Student: The target is dihydrofolate reductase from a Gammaproteobacteria bacterium: MEIILIAAVDKNLAIGKNGQIPWKIKEDLKFFKEKTEGTSIIMGRSTFDSIGRPLPNRKNIVMTRSPRNRKGVIEVGSREEALKEASQFSKDINVIGGEYIYKEFLPLASKLLITEIDLIVESADAHFPIWDESSWVEKSRIRSSENSIEFSFVEYVKL

The starting nanobody, numbered sequentially along its chain, is: EVQLVESGGGLVRAGGSLRLSCAASLRIPRNRRIAMGWFRQDPGKEREFVAAIELYDGSTSYPDSVKGRFTISKDNARNAVYLQMNNLKPEDTAVYYCAVAYYYTSSVSEYRYWGQGTQVTVSS

Here is the predicted structure of the unmutated complex.
């Protein structure tokens, strides 16, 4: 079982503003799909609401204390329940946000797939958690650009 | 998550010096524009900005009330920041807090992680 946090962040680790992703980068959407298809994905309720529907070809697990029997998802009340459900479907488990969910799973993660976007989002209200640089090493970095926005796909692995 | 522990507070006479330390529980990524700062608080008042340092480029900021007397510095090897306070005055008496923000700012509301505080008392 491998727990992976996958996120796109600005220069200040921002992941959102007013419940929205503050950029649109098609190459990152393709990367996200390629890395998460065929796996369990774990998200919070607000992230699910922002996506608006279950993502196809993945086991969608939504962490919430107020389950509503949402179609196409498995609703769980704890990190332990989320991992139990996730491990039944795939060995790779992708944690896709938001901020609280990233914080809950970061201590258990062995890999971070971070798209580092060369932007600064003013007044961002959601951030990727600060990780311990001494416990993580950058394994790879692939630079790209789209519509004059520079970004990198970066893999960090736990030492 | 990052935890912050302040030390170095105490009682000092006016005109004296103190050096505060803030130890972080993890090595904060230095290739990000994450800032560490010092704030201080009198009872019944809001926290007042004292100093900030951006961990990426080492840029520093101070309000006029402490500029020239206080110096913030970082030690990446020890996961720490310091506040050197010289020529202390009775009005510098406060609880001093270390904090972390996702970007370089003097705004207290932007700081997300806080230490427990250390008391500094400056006697006349």
């Amino acid at each position: 079982m491998e727990i992976i946090l996958i996120a796109a962040v600005d220069k200040n680790l921002a992941i959102g503003k007013n419940g929205q992703i503050p950029w649109k980068i098609k190459e990152d959407l393709k990367f996200f799909k390629e890395k998460t298809e065929g796996t369990s994905i774990i998200m919070g309720r607000s992230t699910f609401d922002s996506i608006g529907r279950p993502l196809p070809n993945r086991k969608n697990i939504v962490m919430t204390r107020s389950p509503r029997n949402r179609k196409g998802v498995i609703e769980v009340g704890s990190r332990e329940e989320a991992l139990k459900e996730a491990s039944q479907f795939s060995k790779d488990i992708n944690v896709i946000g938001g901020e609280y969910i990233y914080k809950e799973f970061l201590p258990l993660a062995s890999k971070l797939l971070i798209t580092e976007i060369d932007l600064i989002v003013e007044s961002a209200d959601a951030h990727f958690p600060i990780w311990d640089e001494s416990s993580w090493v950058e394994k790879s970095r692939i630079r790209s650009s789209e519509n004059s926005i520079e970004f990198s796909f970066v893999e960090y692995v736990k030492l | 998550e990052v935890q912050l522990v302040e030390s170095g507070g105490g009682l000092v006479r006016a005109g004296g010096s103190l050096r505060l330390s803030c130890a972080a529980s993890l090595r904060i990524p230095r290739n990000r524009r994450i800032a560490m700062g010092w704030f201080r608080q009198d009872p019944g008042k809001e926290r007042e900005f004292v100093a900030a340092i951006e961990l990426y480029d080492g840029s520093t900021s101070y309000p006029d009330s402490v500029k020239g007397r206080f110096t913030i510095s970082k030690d990446n090897a020890r996961n720490a920041v310091y506040l050197q306070m010289n020529n202390l005055k009775p009005e510098d008496t406060a609880v001093y807090y270390c904090a972390v923000a996702y970007y370089y700012t003097s705004s207290v509301s932007e700081y997300r992680y806080w230490g427990q505080g250390t008391q500094v008392t400056v006697s006349s």

Tutor: Every structure and every effect on binding here is a computed prediction rather than a measurement.

Student: What does p.Ile34Leu do in the binder's CDR1?

Tutor: It is predicted to improve binding, and this variant becomes the working design. Ile34 rests against the target's Ile130, while leucine reaches both Ile130 and Leu13. Moving the branch farther from the backbone probably fits this hydrophobic patch better. The gain comes despite lost hydrogen bonds from binder Arg30 to target Glu133 and from binder Arg32 to target Tyr156.

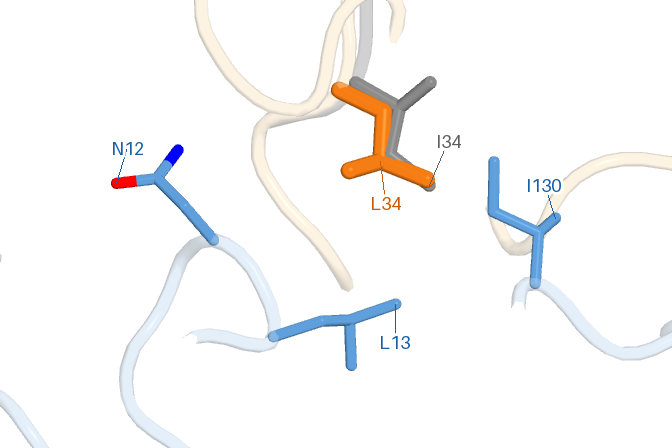
The p.Ile34Leu substitution, with the old side chain in gray, the new one in orange, and target Asn12, Leu13 and Ile130 in blue. Dashes in these pictures mark polar contacts in a single prediction; only those that persist from model to model count as bonds in the text.

Student: And p.Ile28Thr, in the same loop?

Tutor: That variant comes out far behind in the prediction. Ile28 leans on target Ile130, but the smaller, polar threonine finds no lasting contact. The binder shifts, its Arg27 loses backbone hydrogen bonds to target Asp132 and Glu133, and its Pro29 leaves target Trp131. Ile28 seems to anchor this whole stretch, and it stays.

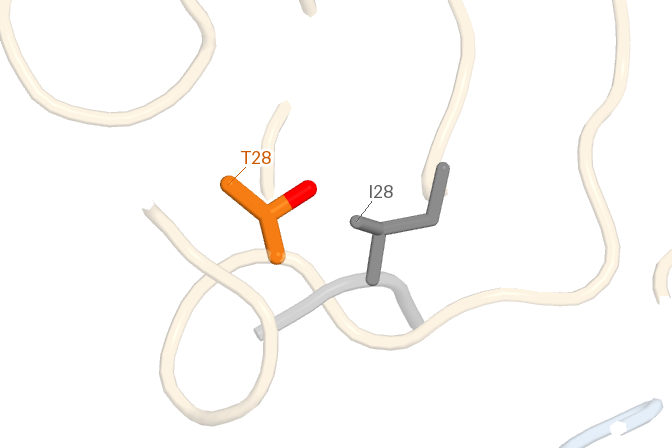
The p.Ile28Thr substitution, with the earlier binder laid onto the new pose and no target residue near enough to draw.

Student: What about p.Tyr102Ala in CDR3?

Tutor: It is predicted to impair binding severely. Tyr102 lies against the target's Leu13, His127 and Ile130, hydrogen-bonds to the backbone of Phe128, and bonds to Asn12 through its own backbone. Alanine has neither ring nor hydroxyl, and the binder can no longer be placed reliably on the target.

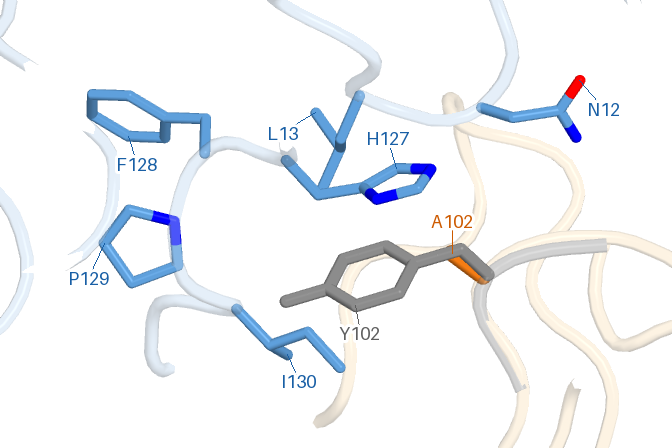
The p.Tyr102Ala variant laid onto the earlier pose, beside target Asn12, Leu13, His127, Phe128, Pro129 and Ile130.

Student: How does p.Leu34Trp fare in CDR1?

Tutor: It is a much poorer predicted binder than the working design. Leu34 fits against target Leu13 and Ile130, and tryptophan may simply be too bulky for that space. The variant's placement is too uncertain to show what the ring would touch. Leucine stays.

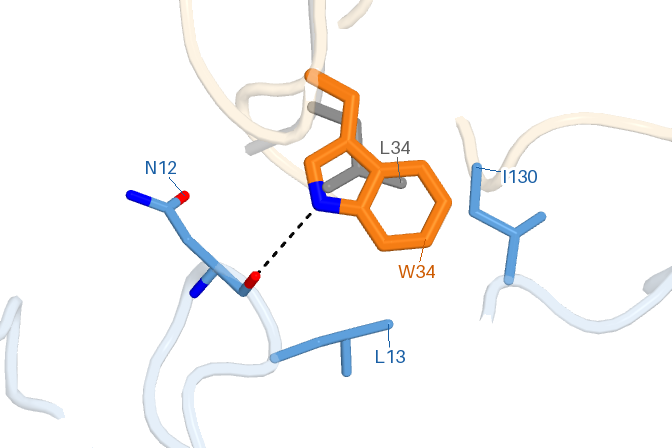
The p.Leu34Trp substitution near target Asn12, Leu13 and Ile130.

Student: What happens with p.Tyr102Ser?

Tutor: The modelled interface deteriorates sharply, leaving no trustworthy arrangement of the two proteins. Serine keeps a hydroxyl, but it is presumably too short to reach the backbone of target Phe128, and it has no ring to cover Leu13, His127 and Ile130.

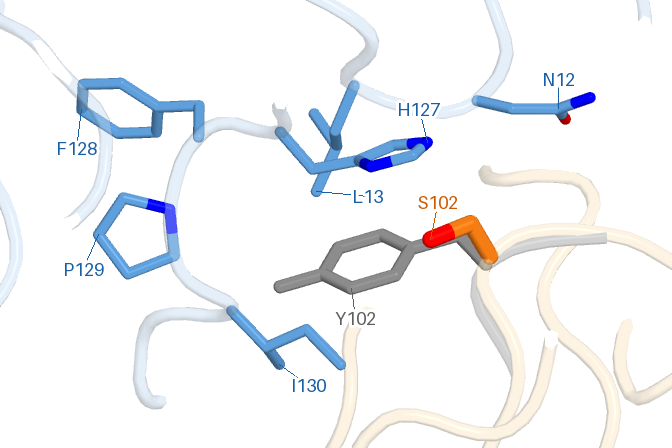
The p.Tyr102Ser substitution among target Asn12, Leu13, His127, Phe128, Pro129 and Ile130.

Student: And p.Tyr102Leu?

Tutor: This is also predicted to diminish binding greatly, again without a dependable placement. Leucine is hydrophobic, but lacks tyrosine's flat face and polar tip. Since alanine, serine and leucine all fall far short, the site seems to need tyrosine's shape, perhaps together with its hydrogen bond. The working design keeps Tyr102.

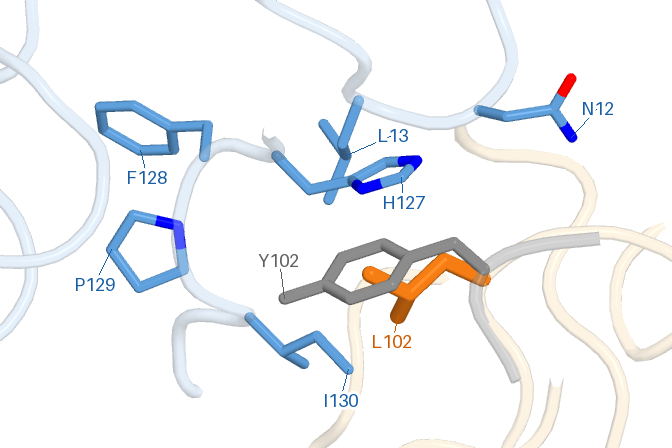
The p.Tyr102Leu variant laid onto the earlier pose, beside target Asn12, Leu13, His127, Phe128, Pro129 and Ile130.

Student: What does p.Tyr103Lys do at the neighbouring CDR3 position?

Tutor: It comes out ahead in the prediction and joins the working design. The binder's Tyr103 sits against target Asn12, whereas lysine only grazes that residue. A flexible, charged side chain may be comfortable at the rim of the interface, but the contacts do not explain the gain.

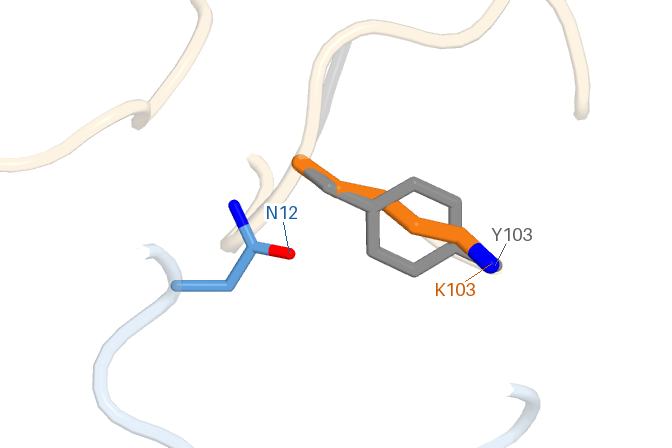
The binder's p.Tyr103Lys substitution beside target Asn12.

Student: How about p.Arg32Phe in CDR1?

Tutor: It is predicted to boost binding and is carried forward. Arg32 forms a salt bridge with the target's Glu116, hydrogen-bonds to the backbone of Asp10, and lies along Lys11, Leu13 and Glu116. Phenylalanine gives up those polar bonds, keeps the packing, and extends it to target Val9 and Trp131.

Elsewhere, binder Arg27 loses a salt bridge to target Glu133, and binder Asn31 loses a hydrogen bond to target Tyr156. Filling this largely hydrophobic pocket with a ring apparently outweighs those losses.

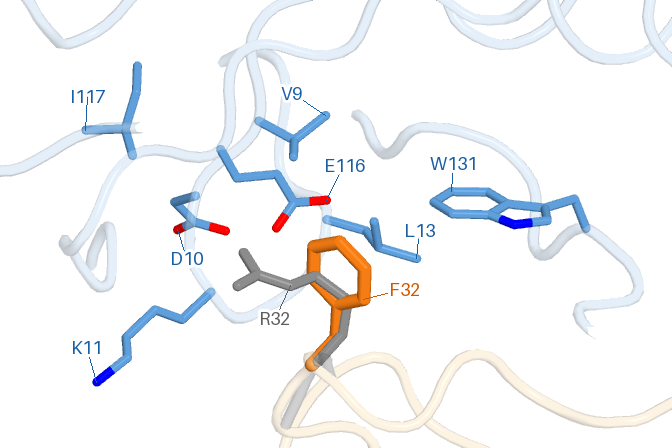
The p.Arg32Phe substitution among target Val9, Asp10, Lys11, Leu13, Glu116, Ile117 and Trp131.

Student: What follows from p.Phe32Gln?

Tutor: The variant is a poorer predicted binder. Glutamine touches target Leu13 and hydrogen-bonds to Glu116, but lets go of Val9, Lys11 and Trp131. Binder Arg27 regains its salt bridge, and binder Arg112 gains a hydrogen bond to target His127, yet these do not seem to repay the lost packing.

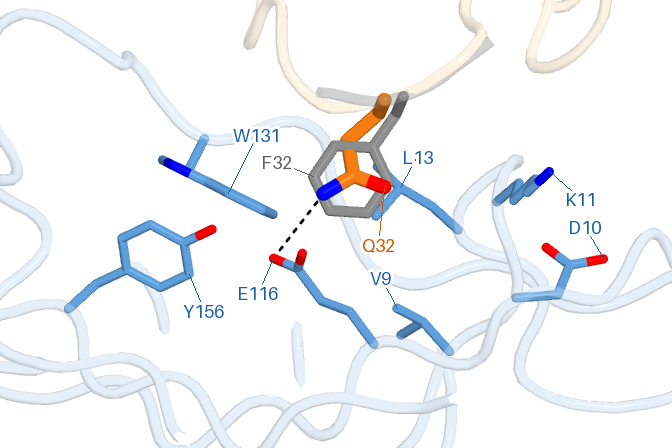
The p.Phe32Gln substitution among target Val9, Asp10, Lys11, Leu13, Glu116, Trp131 and Tyr156.

Student: And p.Phe32His?

Tutor: It is predicted to impair binding. Histidine retains contact with the target's Leu13, Glu116 and Trp131 and adds a hydrogen bond to Glu116, but misses Val9 and Lys11. Its smaller, more polar ring probably fills the pocket less well, and Phe32 stays.

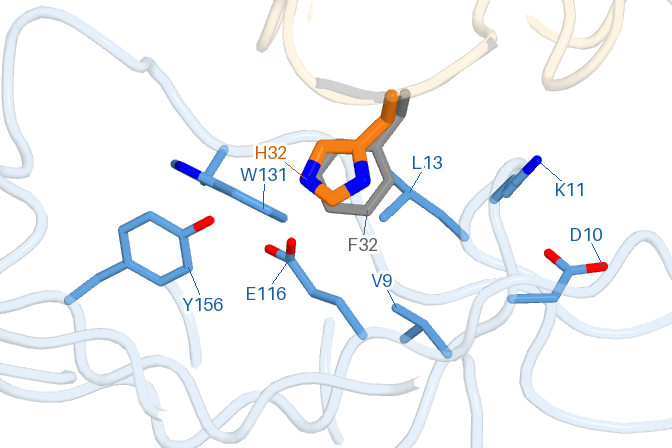
The p.Phe32His substitution among target Val9, Asp10, Lys11, Leu13, Glu116, Trp131 and Tyr156.

Student: What does p.Arg112Pro do in CDR3?

Tutor: Predicted binding is about the same, so the working design stands. Arg112 forms a salt bridge with target Glu99, but also sits near the positive charge of the target's own Lys103. Proline makes no persistent contact, so an attraction and a repulsion may be disappearing together. Binder Tyr102 also loses its hydrogen bond to target Phe128, with no evident net cost.

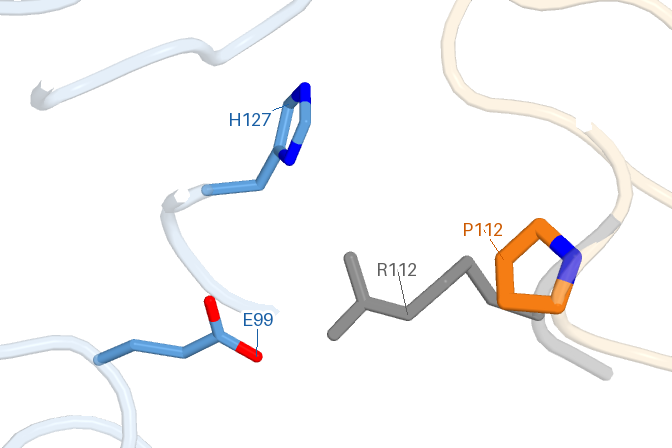
The p.Arg112Pro substitution near target Glu99 and His127.

Student: How does p.Arg27Leu fare in CDR1?

Tutor: It comes out roughly level in the prediction and is not adopted. Leucine preserves arginine's hydrogen bonds to target Asp132 and Glu133, still rests on Glu133, and adds contact with Ser134. Those bonds use the binder's backbone, which probably explains why the side chain can change with so little effect.

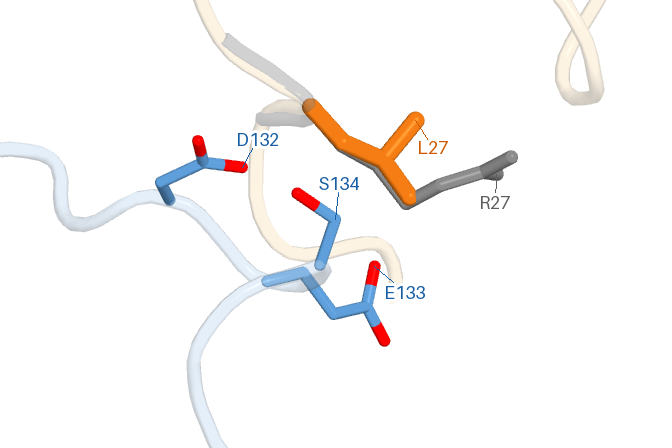
The p.Arg27Leu substitution alongside target Asp132, Glu133 and Ser134.

Student: What about p.Phe32Tyr?

Tutor: It is a comparable predicted binder, and Phe32 remains. Tyrosine still meets the target's Leu13, Glu116 and Trp131, trading contact with Val9 and Lys11 for hydrogen bonds to Glu116 and Tyr156. Binder Arg112 also gains a hydrogen bond to target His127. The exchange looks even, suggesting that the six-membered aromatic ring is the feature that matters.

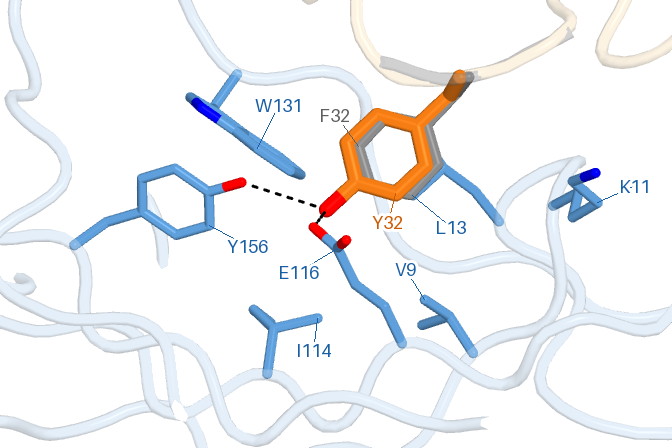
The p.Phe32Tyr substitution among target Val9, Lys11, Leu13, Ile114, Glu116, Trp131 and Tyr156.

Student: And p.Lys103Leu in the binder's CDR3?

Tutor: Predicted binding hardly changes, and lysine is kept. Both side chains only brush target Asn12. Because neutral leucine does about as well, the earlier gain is unlikely to come from lysine's charge and may instead reflect the removal of tyrosine.

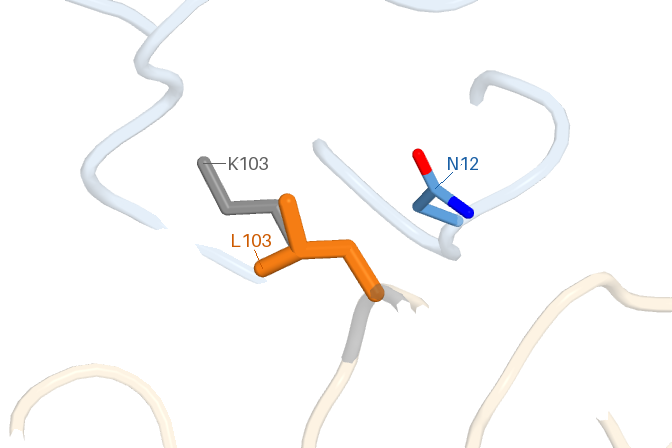
The binder's p.Lys103Leu substitution beside target Asn12.

Student: What happens with p.Phe32Lys?

Tutor: The modelled interface deteriorates, so the substitution is dropped. Lysine makes a salt bridge with target Glu116 and touches Leu13, but loses Val9, Lys11 and Trp131. As with arginine, pairing with the pocket's negative charge appears to be worth less than covering its hydrophobic surface.

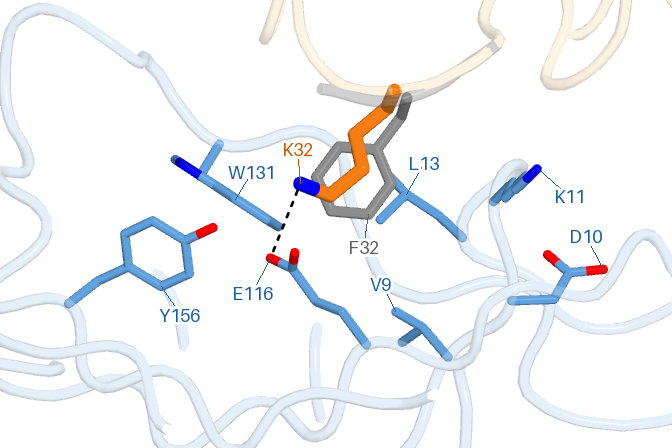
The p.Phe32Lys substitution among target Val9, Asp10, Lys11, Leu13, Glu116, Trp131 and Tyr156.

Student: How about p.Arg112Lys?

Tutor: It is predicted to leave binding much as it is, and is not carried forward. Although lysine keeps the positive charge, it holds neither the salt bridge to target Glu99 nor any other stable contact. That suggests arginine's contacts here bring little net benefit.

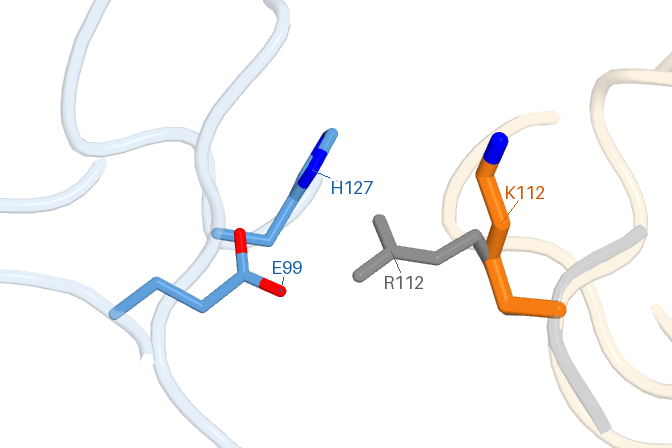
The p.Arg112Lys substitution near target Glu99 and His127.

Student: And p.Arg112Ala?

Tutor: This variant is about even with the working design in the prediction, so Arg112 stays. Alanine loses both the attraction to target Glu99 and the closeness to target Lys103. As with proline, the hydrogen bond from binder Tyr102 to target Phe128 disappears, hinting that this tyrosine's ring matters more than that bond.

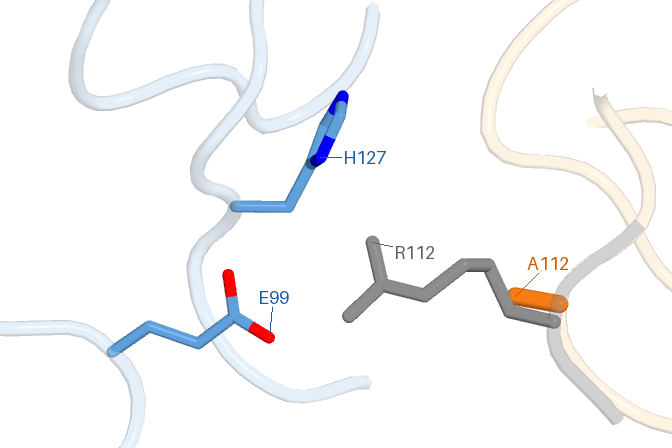
The p.Arg112Ala substitution near target Glu99 and His127.

Student: Which design is best overall?

Tutor: The one carrying p.Arg32Phe, p.Ile34Leu and p.Tyr103Lys. It is a far better predicted binder than the starting nanobody, and its interface is modelled with confidence.

Its sequence is: EVQLVESGGGLVRAGGSLRLSCAASLRIPRNFRLAMGWFRQDPGKEREFVAAIELYDGSTSYPDSVKGRFTISKDNARNAVYLQMNNLKPEDTAVYYCAVAYKYTSSVSEYRYWGQGTQVTVSS

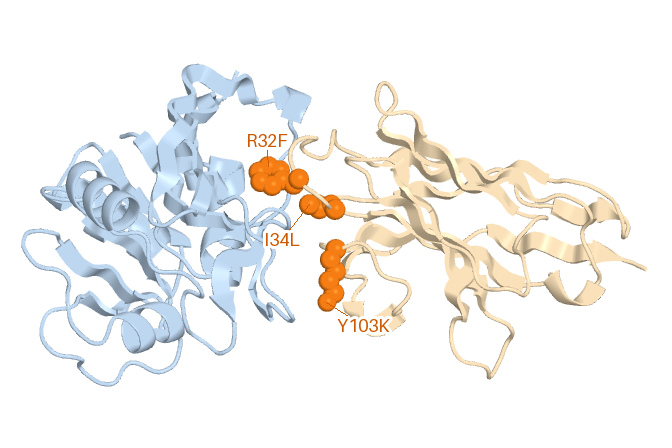
The whole final complex, with the target in pale blue, the binder in pale orange, and the binder's Phe32, Leu34 and Lys103 as orange spheres.

Student: So what does this target want from a binder?

Tutor: The predictions favor closely fitted hydrophobic coverage of the target's Leu13, Ile130 and Trp131. On the binder, that means isoleucine at 28, phenylalanine or tyrosine at 32, leucine at 34 and tyrosine at 102. Binder Pro29 and Tyr113 also touch this surface, though no variant tests them, and the CDR1 backbone hydrogen-bonds to target Asp132 and Glu133.

The binder's edges are more forgiving. Position 27 accepts arginine or leucine, 112 accepts arginine, lysine, proline or alanine, and 103 does better with lysine than tyrosine, with leucine about equal to lysine.

The predictions argue against a small polar residue such as threonine at 28, the bulk of tryptophan at 34, and removing the ring at 102. At 32, they disfavor giving up the six-membered ring for a salt bridge or hydrogen bond to target Glu116.